Interviewer: What is the target, and where does the binder sit?

Designer: It is a DUF4893 domain-containing protein from Alphaproteobacteria. The binder, a nanobody, is modelled against a surface of helices and neighbouring strands. All structures and outcomes here are computed predictions, not measurements.

Interviewer: The target sequence is: MSALLAISLVAATAPAPSPLFAAFKAACFDLKTSDGESAFDKVAPAAKAAGWTEVAEADADPRIAGIVAKGREAMREEEPDAQVSGQVFRHSFDGRTAWLVTSRFVAKEGYWGDGCRAYDLDLPAAPPREEIDGWVGSAPTGVQASGTATKRLWEPWQKGVSLEITYVPRDHPLGTSYGIQGLVLVSQSIGGF

The starting nanobody, numbered sequentially rather than by an antibody scheme, is: QVQLVESGGGLVQPGGSLRLSCAASGFNFKDYIMNWVRQPPGKGLEWVSGILGEASFITYADSVEGRFTIIRDNDKKMVYLQMTSLKTEDTAVYYCAREHVYFDFRRLGGFNVEGQGTQVTVSS

Folding the sequences together gives this model.
Amino acid sequence: MSALLAISLVAATAPAPSPLFAAFKAACFDLKTSDGESAFDKVAPAAKAAGWTEVAEADADPRIAGIVAKGREAMREEEPDAQVSGQVFRHSFDGRTAWLVTSRFVAKEGYWGDGCRAYDLDLPAAPPREEIDGWVGSAPTGVQASGTATKRLWEPWQKGVSLEITYVPRDHPLGTSYGIQGLVLVSQSIGGF
Amino acid sequence: QVQLVESGGGLVQPGGSLRLSCAASGFNFKDYIMNWVRQPPGKGLEWVSGILGEASFITYADSVEGRFTIIRDNDKKMVYLQMTSLKTEDTAVYYCAREHVYFDFRRLGGFNVEGQGTQVTVSS
């Protein structure tokens, strides 16, 4: 008799997060310190460590360049004297190029907003919602339908930081009128009030 | 100063109709997705309908599709919600809320409710 055949119970492991989500989280999860201060200055180093490569805005996909330009224009229209900054990065997942866009504004009054957005513009189909929620490790705190696009919200994702995940089908007006399509991941934080 | 002012609520019988209005000022209205959200008695906020600024793309919650119509007028900076075939479960305070397409100015916590809302009561 084999008196010591060890029976190993292998617990079911959670599915691995998407490589895109993991790279996004590495750059964008820690937008705010535990003390409530901006950690935006850590985003670019964290993005590079996670394999994101900085590119000039002019060298980005035209759809990304358009989104960045329109966002900057909107910020200046809403806050004319604000300091506005941000960077564009690219990465490759499953043979597609994904984009990371960072943004920060600081109003003249001192309040600030930080954004960290990833786009997989050409992802051909929505991931199942259970898969998306598995990447985050929790159910969303809110869900908003917009026709065939569905926004899933984690507010907070962590203290002082929100997360939105949306898939925008190719023929949705967000894509055809605004250039926003495919998988969109958004982290953001505000402060300085 | 951003302002969203809701009006047009009231008391109606089941099967009745109402038209809600939202007057907007203090921001570039056409650049925002406009939403109607509602808060039924004792419940949290519930999304009702949304409309994109430049497109005719319109969305409705399943519970109101076919009964409610959202309309926007970018020149007048107005959003409307035409409600027909009203039911008792439509009783709520109704708010309009804005969402920027390219840059998020929303407060954390989902919908950015900025007005006082307008009460709709459907009762026999």

Take F57W, T59I and D104K. Binder F57 rests on target S146, G147, H172 and P173, T59 on target S146, and D104 lies near target E164. Is the combination neutral?

Designer: No, it is predicted to be beneficial and becomes the current lead. W57 trades target G147 for A149, and I59 adds target Q144. K104 replaces a repulsion with a salt bridge to target E164 and makes a backbone hydrogen bond with target Q188, though positive target K151 is close. No single mutation can take the credit.

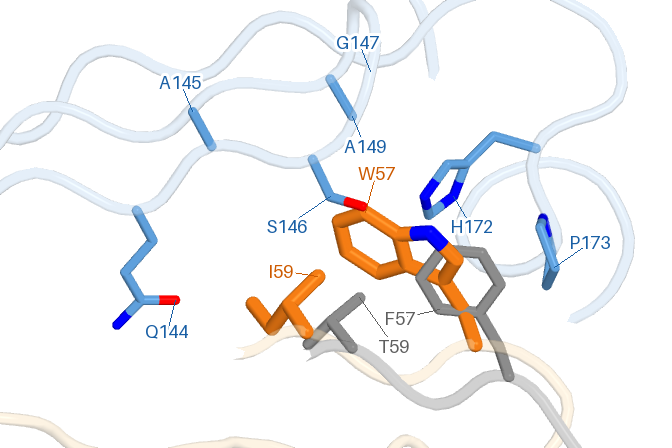
F57W and T59I near target Q144, S146 and P173, with old side chains gray, new ones orange and target residues blue. Dashes in these pictures mark polar contacts in a single prediction; the text goes by what most predictions agree on, which may be fewer bonds.

Interviewer: Binder I59 touches target Q144 and S146, and E99 pairs with target K151. Would I59P with E99S be stronger or weaker?

Designer: Far weaker, in the prediction, with no reliable pose. Proline may distort the strand, and serine cannot keep the salt bridge.

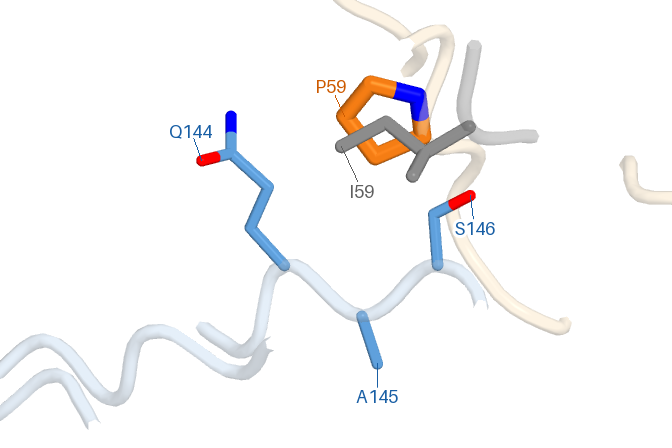
I59P beside target Q144, A145 and S146.

Interviewer: Binder N28 hydrogen-bonds to target E77, while Y32 and G110 graze target E78 and E155, respectively. Before I order N28K, Y32K and G110R together, do they hurt?

Designer: Yes, predicted binding suffers badly, and the placement becomes uncertain. Adding positive charge near acidic residues is apparently not enough.

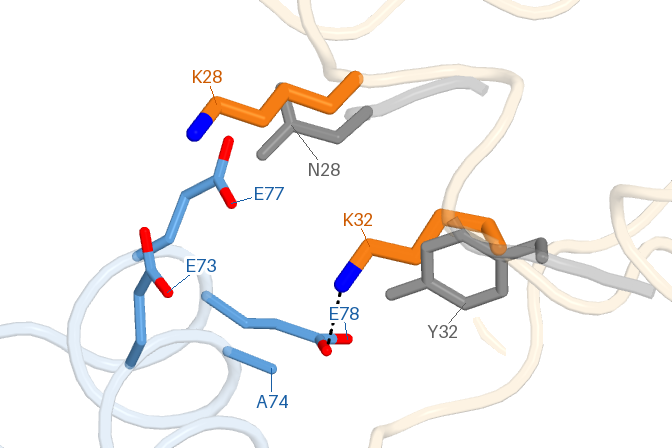
N28K and Y32K near target E73, E77 and E78.

Interviewer: Do Y32R and Y102W strengthen binding? Binder Y32 skims target E78; Y102 lies against target I67, K70, Y178 and I180 and hydrogen-bonds to that tyrosine's backbone.

Designer: No, modelled binding weakens sharply, leaving no dependable pose. Tryptophan may be too bulky there, though Y32R could also be responsible.

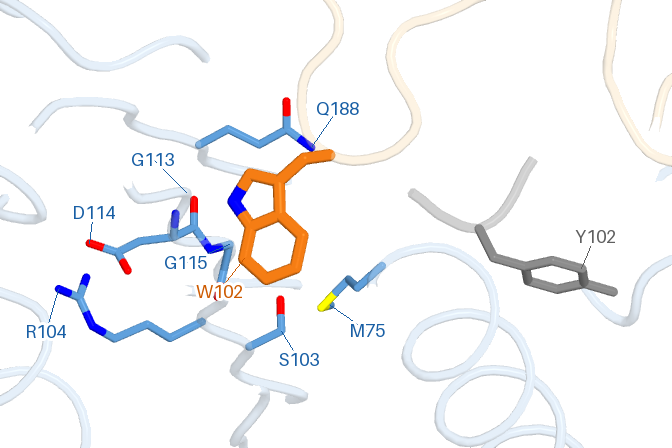
Y102W, overlaid on the earlier pose, near target M75, S103 and Q188.

Interviewer: Binder W57 contacts target S146, A149, H172 and P173, and R107 brushes target Y111. Is W57H with R107V better, worse or the same?

Designer: Worse, as computed. H57 hydrogen-bonds to target H172 but leaves S146 and A149, while V107 just reaches target I190. The smaller ring may cover too little of the strands.

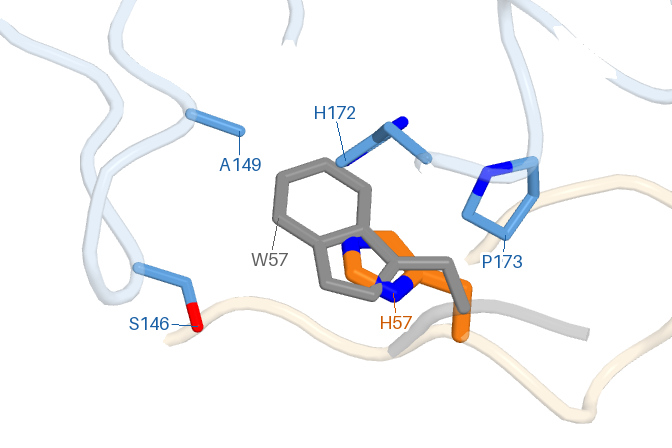
W57H among target S146, A149, H172 and P173.

Interviewer: Binder F105 sits against the target's own F105 and I190. Is F105P neutral?

Designer: No, it is predicted to be detrimental. Proline keeps only target F105, so lost hydrophobic contact is a plausible cause.

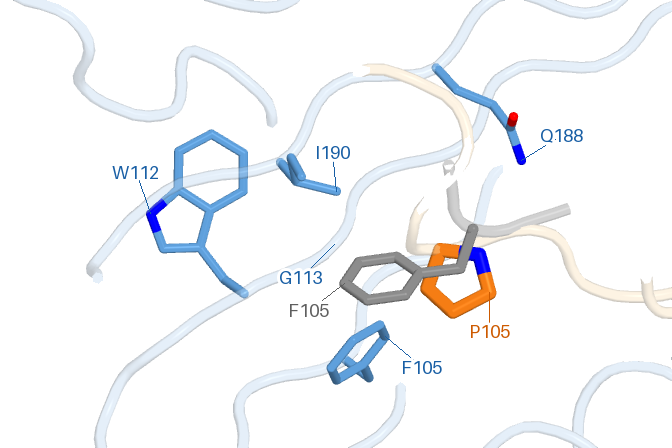
Binder F105P near target F105 and I190.

Interviewer: Binder S56 hardly reaches target P173. Would S56I make a stronger or weaker candidate?

Designer: Stronger, the prediction suggests, and it becomes the current lead. I56 nestles against target P173, L174 and Y178, and its backbone hydrogen-bonds to target S146. Covering that nonpolar patch probably helps, although neighbouring contacts also rearrange.

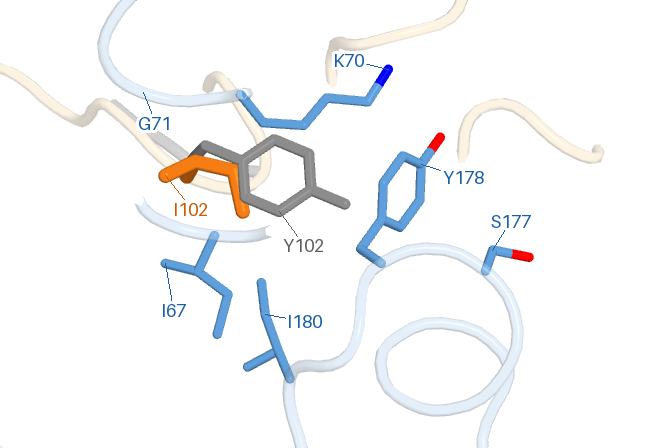
Y102I near target I67, K70, Y178 and I180.

Interviewer: Step back to the lead just before S56I. There, binder N28 bonds to target E77, W57 spans target S146 and P173, and Y102 meets target I67 and Y178. Do N28Y, W57H and Y102I together hurt that design?

Designer: Yes, expected binding falls steeply, with no trustworthy pose to show why. Only the S56I variant carries forward.

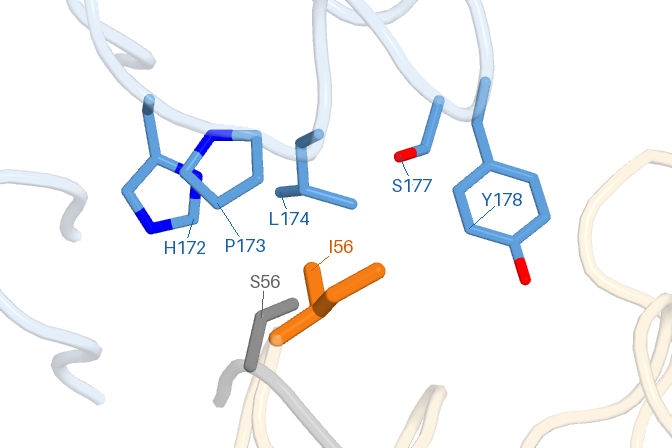
S56I, with the old binder overlaid on the new pose, near target P173, L174 and Y178.

Interviewer: Binder Y102 now touches target K70 and Y178, binder F105 a patch including target Y111, I190 and F193, and R106 pairs with target E155 and E164. Do Y102Q, F105I and R106L strengthen binding?

Designer: No, predicted binding weakens greatly. Q102 retains only the bond to target Y178's backbone, I105 meets just target E78 and F105, and L106 forms no salt bridges. Losing aromatic packing and charge pairing together probably explains it.

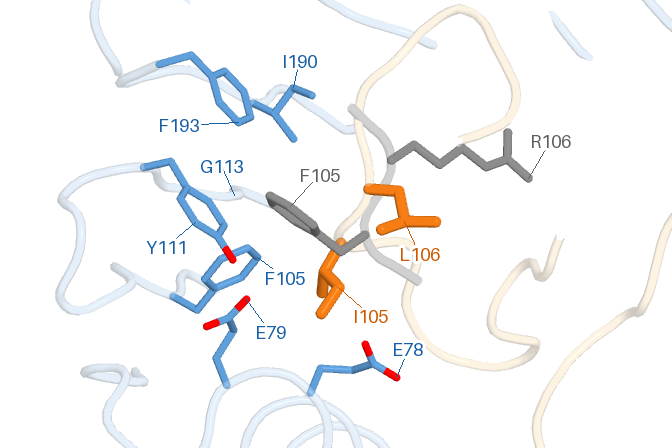
Binder F105I and R106L near target E78, F105 and I190.

Interviewer: Binder I56 covers target P173, L174 and Y178, I59 touches target Q144, and R98 pairs with target E78. How does a variant with I56F, I59Y and R98L compare?

Designer: Far worse, as modelled. Y59 gains a hydrogen bond to target Q144, but F56 touches only target P173 and S177, and L98 loses the salt bridge. Either loss could matter.

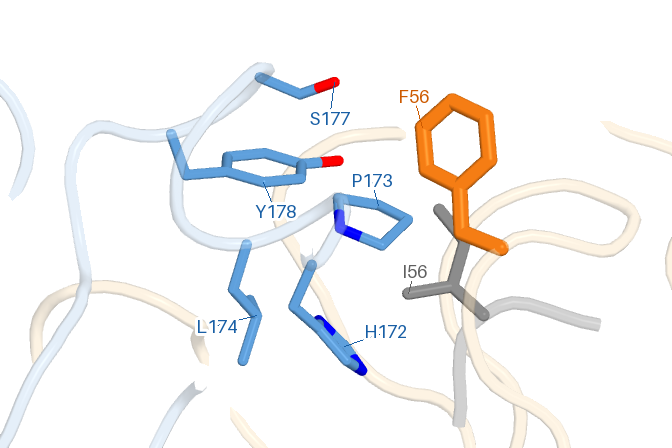
I56F beside target P173, L174, S177 and Y178.

Interviewer: Binder W57 now spans target Q144, S146, A149, T150, K151 and L174, with I59 also on target Q144. Is reverting them, W57F and I59T, neutral?

Designer: Yes, about neutral in the prediction, so the current lead stays. F57 keeps target S146, A149 and L174, and T59 keeps target Q144, which may suffice.

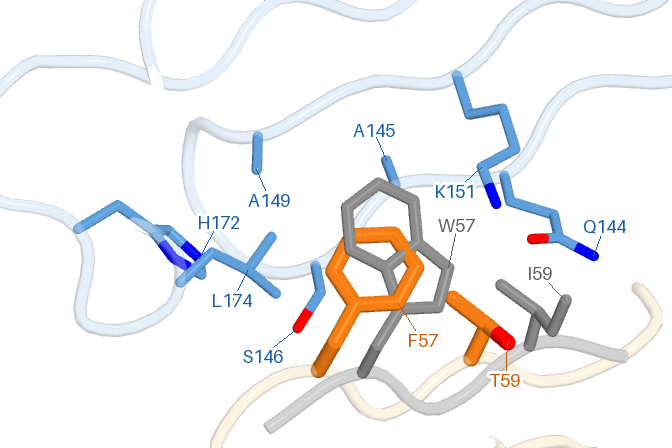
W57F and I59T near target Q144, S146, A149 and L174.

Interviewer: Would W57Y alone, replacing that same broadly packed tryptophan, be stronger or weaker?

Designer: Weaker, by prediction. Y57 keeps a hydrogen bond to target Q144 but lies against only target S146 and L174. Since phenylalanine is tolerated alongside I59T, the hydroxyl may matter more than ring size.

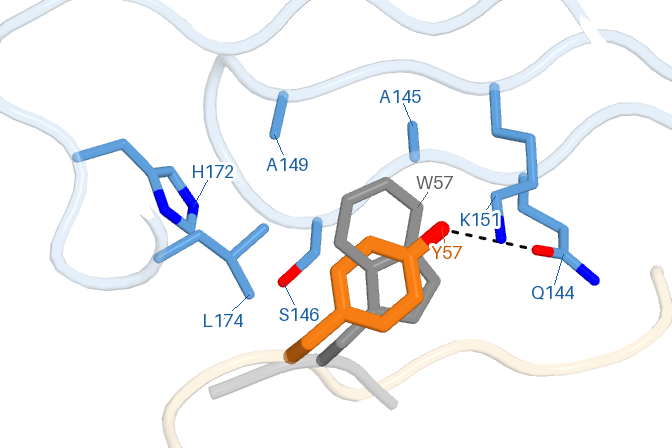
W57Y near target Q144, S146 and L174.

Interviewer: Binder I56 covers the target's P173 patch, F103 contacts target A74, M75, E78 and F105, and L108 grazes target I190. Do I56P, F103L and L108A hurt?

Designer: Yes, computed binding suffers heavily and the pose shifts. P56 and A108 make no lasting contact, and L103 loses target F105. Proline's rigid backbone may contribute.

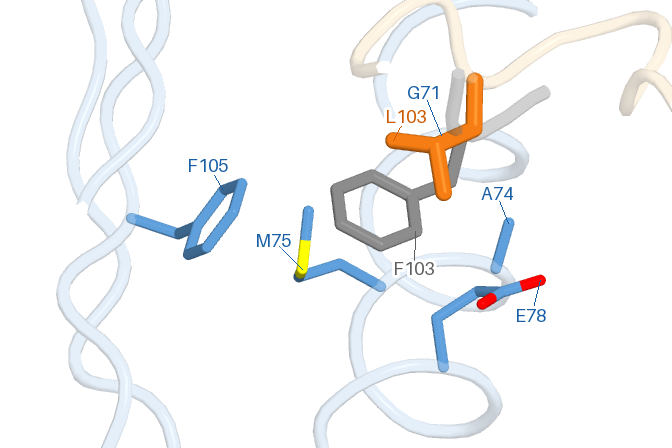
F103L near target A74, M75, E78 and F105.

Interviewer: In the current lead, binder F105 touches target F105, Y111, W112, G113, I190 and F193. Does F105P strengthen binding here?

Designer: No, predicted binding roughly matches the current lead, which stays. Proline again keeps only target F105, but binder R106 picks up target I190, perhaps compensating. A mutation's cost can depend on its background.

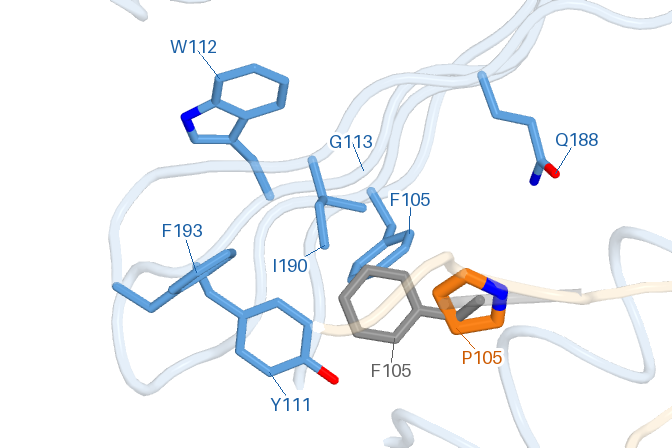
Binder F105P near target F105, Y111, I190 and F193.

Interviewer: Binder K104 bonds through its backbone to target Q188 and lies near target K151; L108 skims target I190. Is K104T with L108P better, worse or the same?

Designer: Better, as predicted, and both carry forward. T104 lightly touches target R117 and Q188, while P108 settles on target F193. Relieved charge repulsion or a stiffer loop could be responsible.

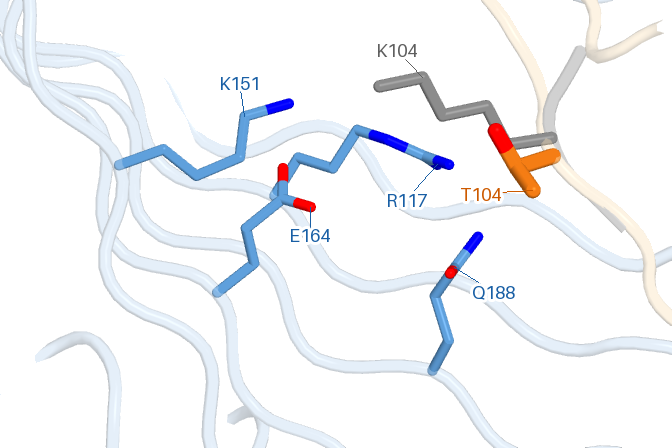
K104T among target R117, K151, E164 and Q188.

Interviewer: Binder I58 only brushes target A145. Is I58T neutral?

Designer: No, it is predicted to be strongly detrimental. T58 gains a backbone hydrogen bond to target S146, while binder I56 loses its own, along with its contact to target L174. Isoleucine may help position the adjacent loop.

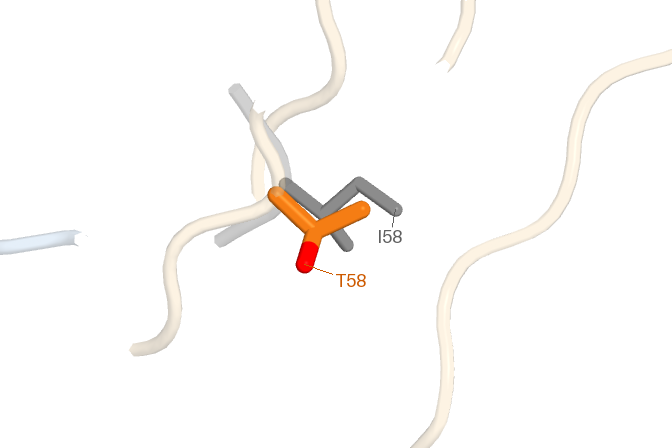
I58T, with no target residue close enough to draw.

Interviewer: Binder I56 holds target S146, P173, L174 and Y178, and I59 touches target Q144. Do I56F and I59K bring stronger binding?

Designer: No, modelled binding weakens. Both positions keep their partners, so the contacts do not explain it.

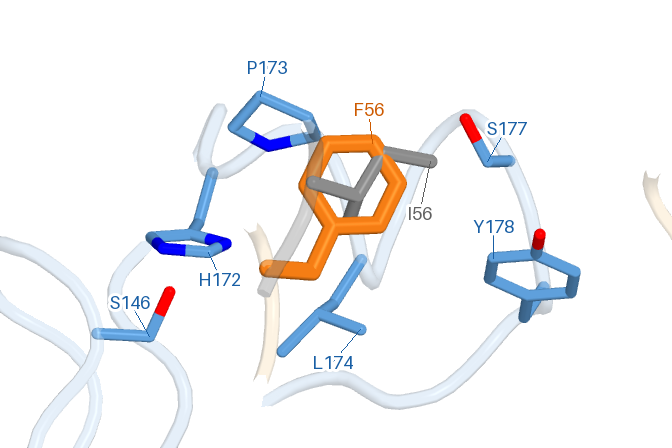
I56F near target S146, P173, L174 and Y178.

Interviewer: Binder H100 rests on target A74. Before I order H100N, does it hurt?

Designer: No, it is predicted to help, and it is kept. N100 still touches target A74, while binder R98 pairs with target E77 and F103 gains target G71 and V101. The smaller residue may let the loop settle, despite some contacts lost elsewhere.

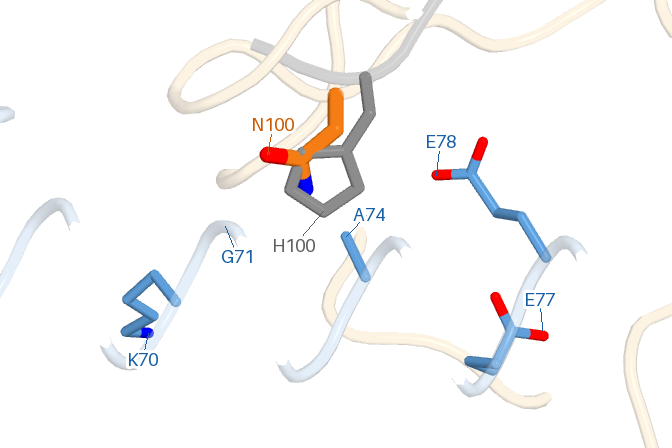
H100N near target G71, A74 and E77.

Interviewer: Which design is best overall?

Designer: That variant, carrying S56I, F57W, T59I, H100N, D104T and L108P, is predicted to bind far better than the start, with a confidently modelled interface. Its sequence is: QVQLVESGGGLVQPGGSLRLSCAASGFNFKDYIMNWVRQPPGKGLEWVSGILGEAIWIIYADSVEGRFTIIRDNDKKMVYLQMTSLKTEDTAVYYCARENVYFTFRRPGGFNVEGQGTQVTVSS

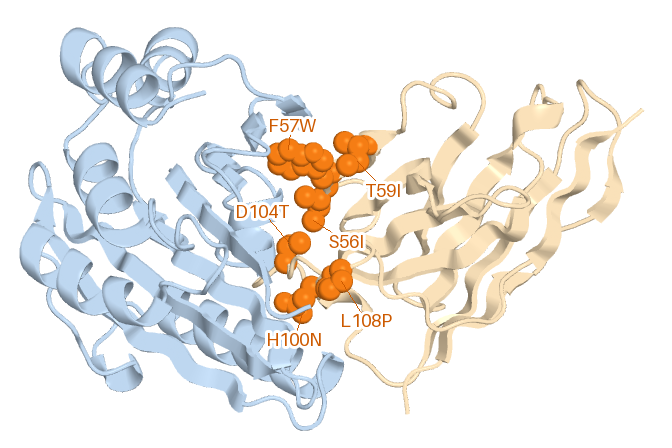
The final complex, with the target pale blue, the binder pale orange and side chains that differ from the start as orange spheres.

Interviewer: What does this target want from a binder?

Designer: The predictions favor isoleucine at binder position 56, against target P173 and L174, and asparagine at 100, beside target A74. Both are supported by single mutations, as is keeping I58. Position 57 suits tryptophan across the target's strands, with phenylalanine apparently acceptable.

Combined mutations give weaker evidence for keeping aromatic Y102 and F103 against the target's helices, keeping R98 and R106 for its glutamates, and pairing uncharged T104 with P108. Binder position 105 tolerates proline in only one of two backgrounds. The predictions disfavor tyrosine at 57 and threonine at 58, along with combinations containing phenylalanine at 56, histidine at 57, proline at 56 or 59, or positive charge at 32.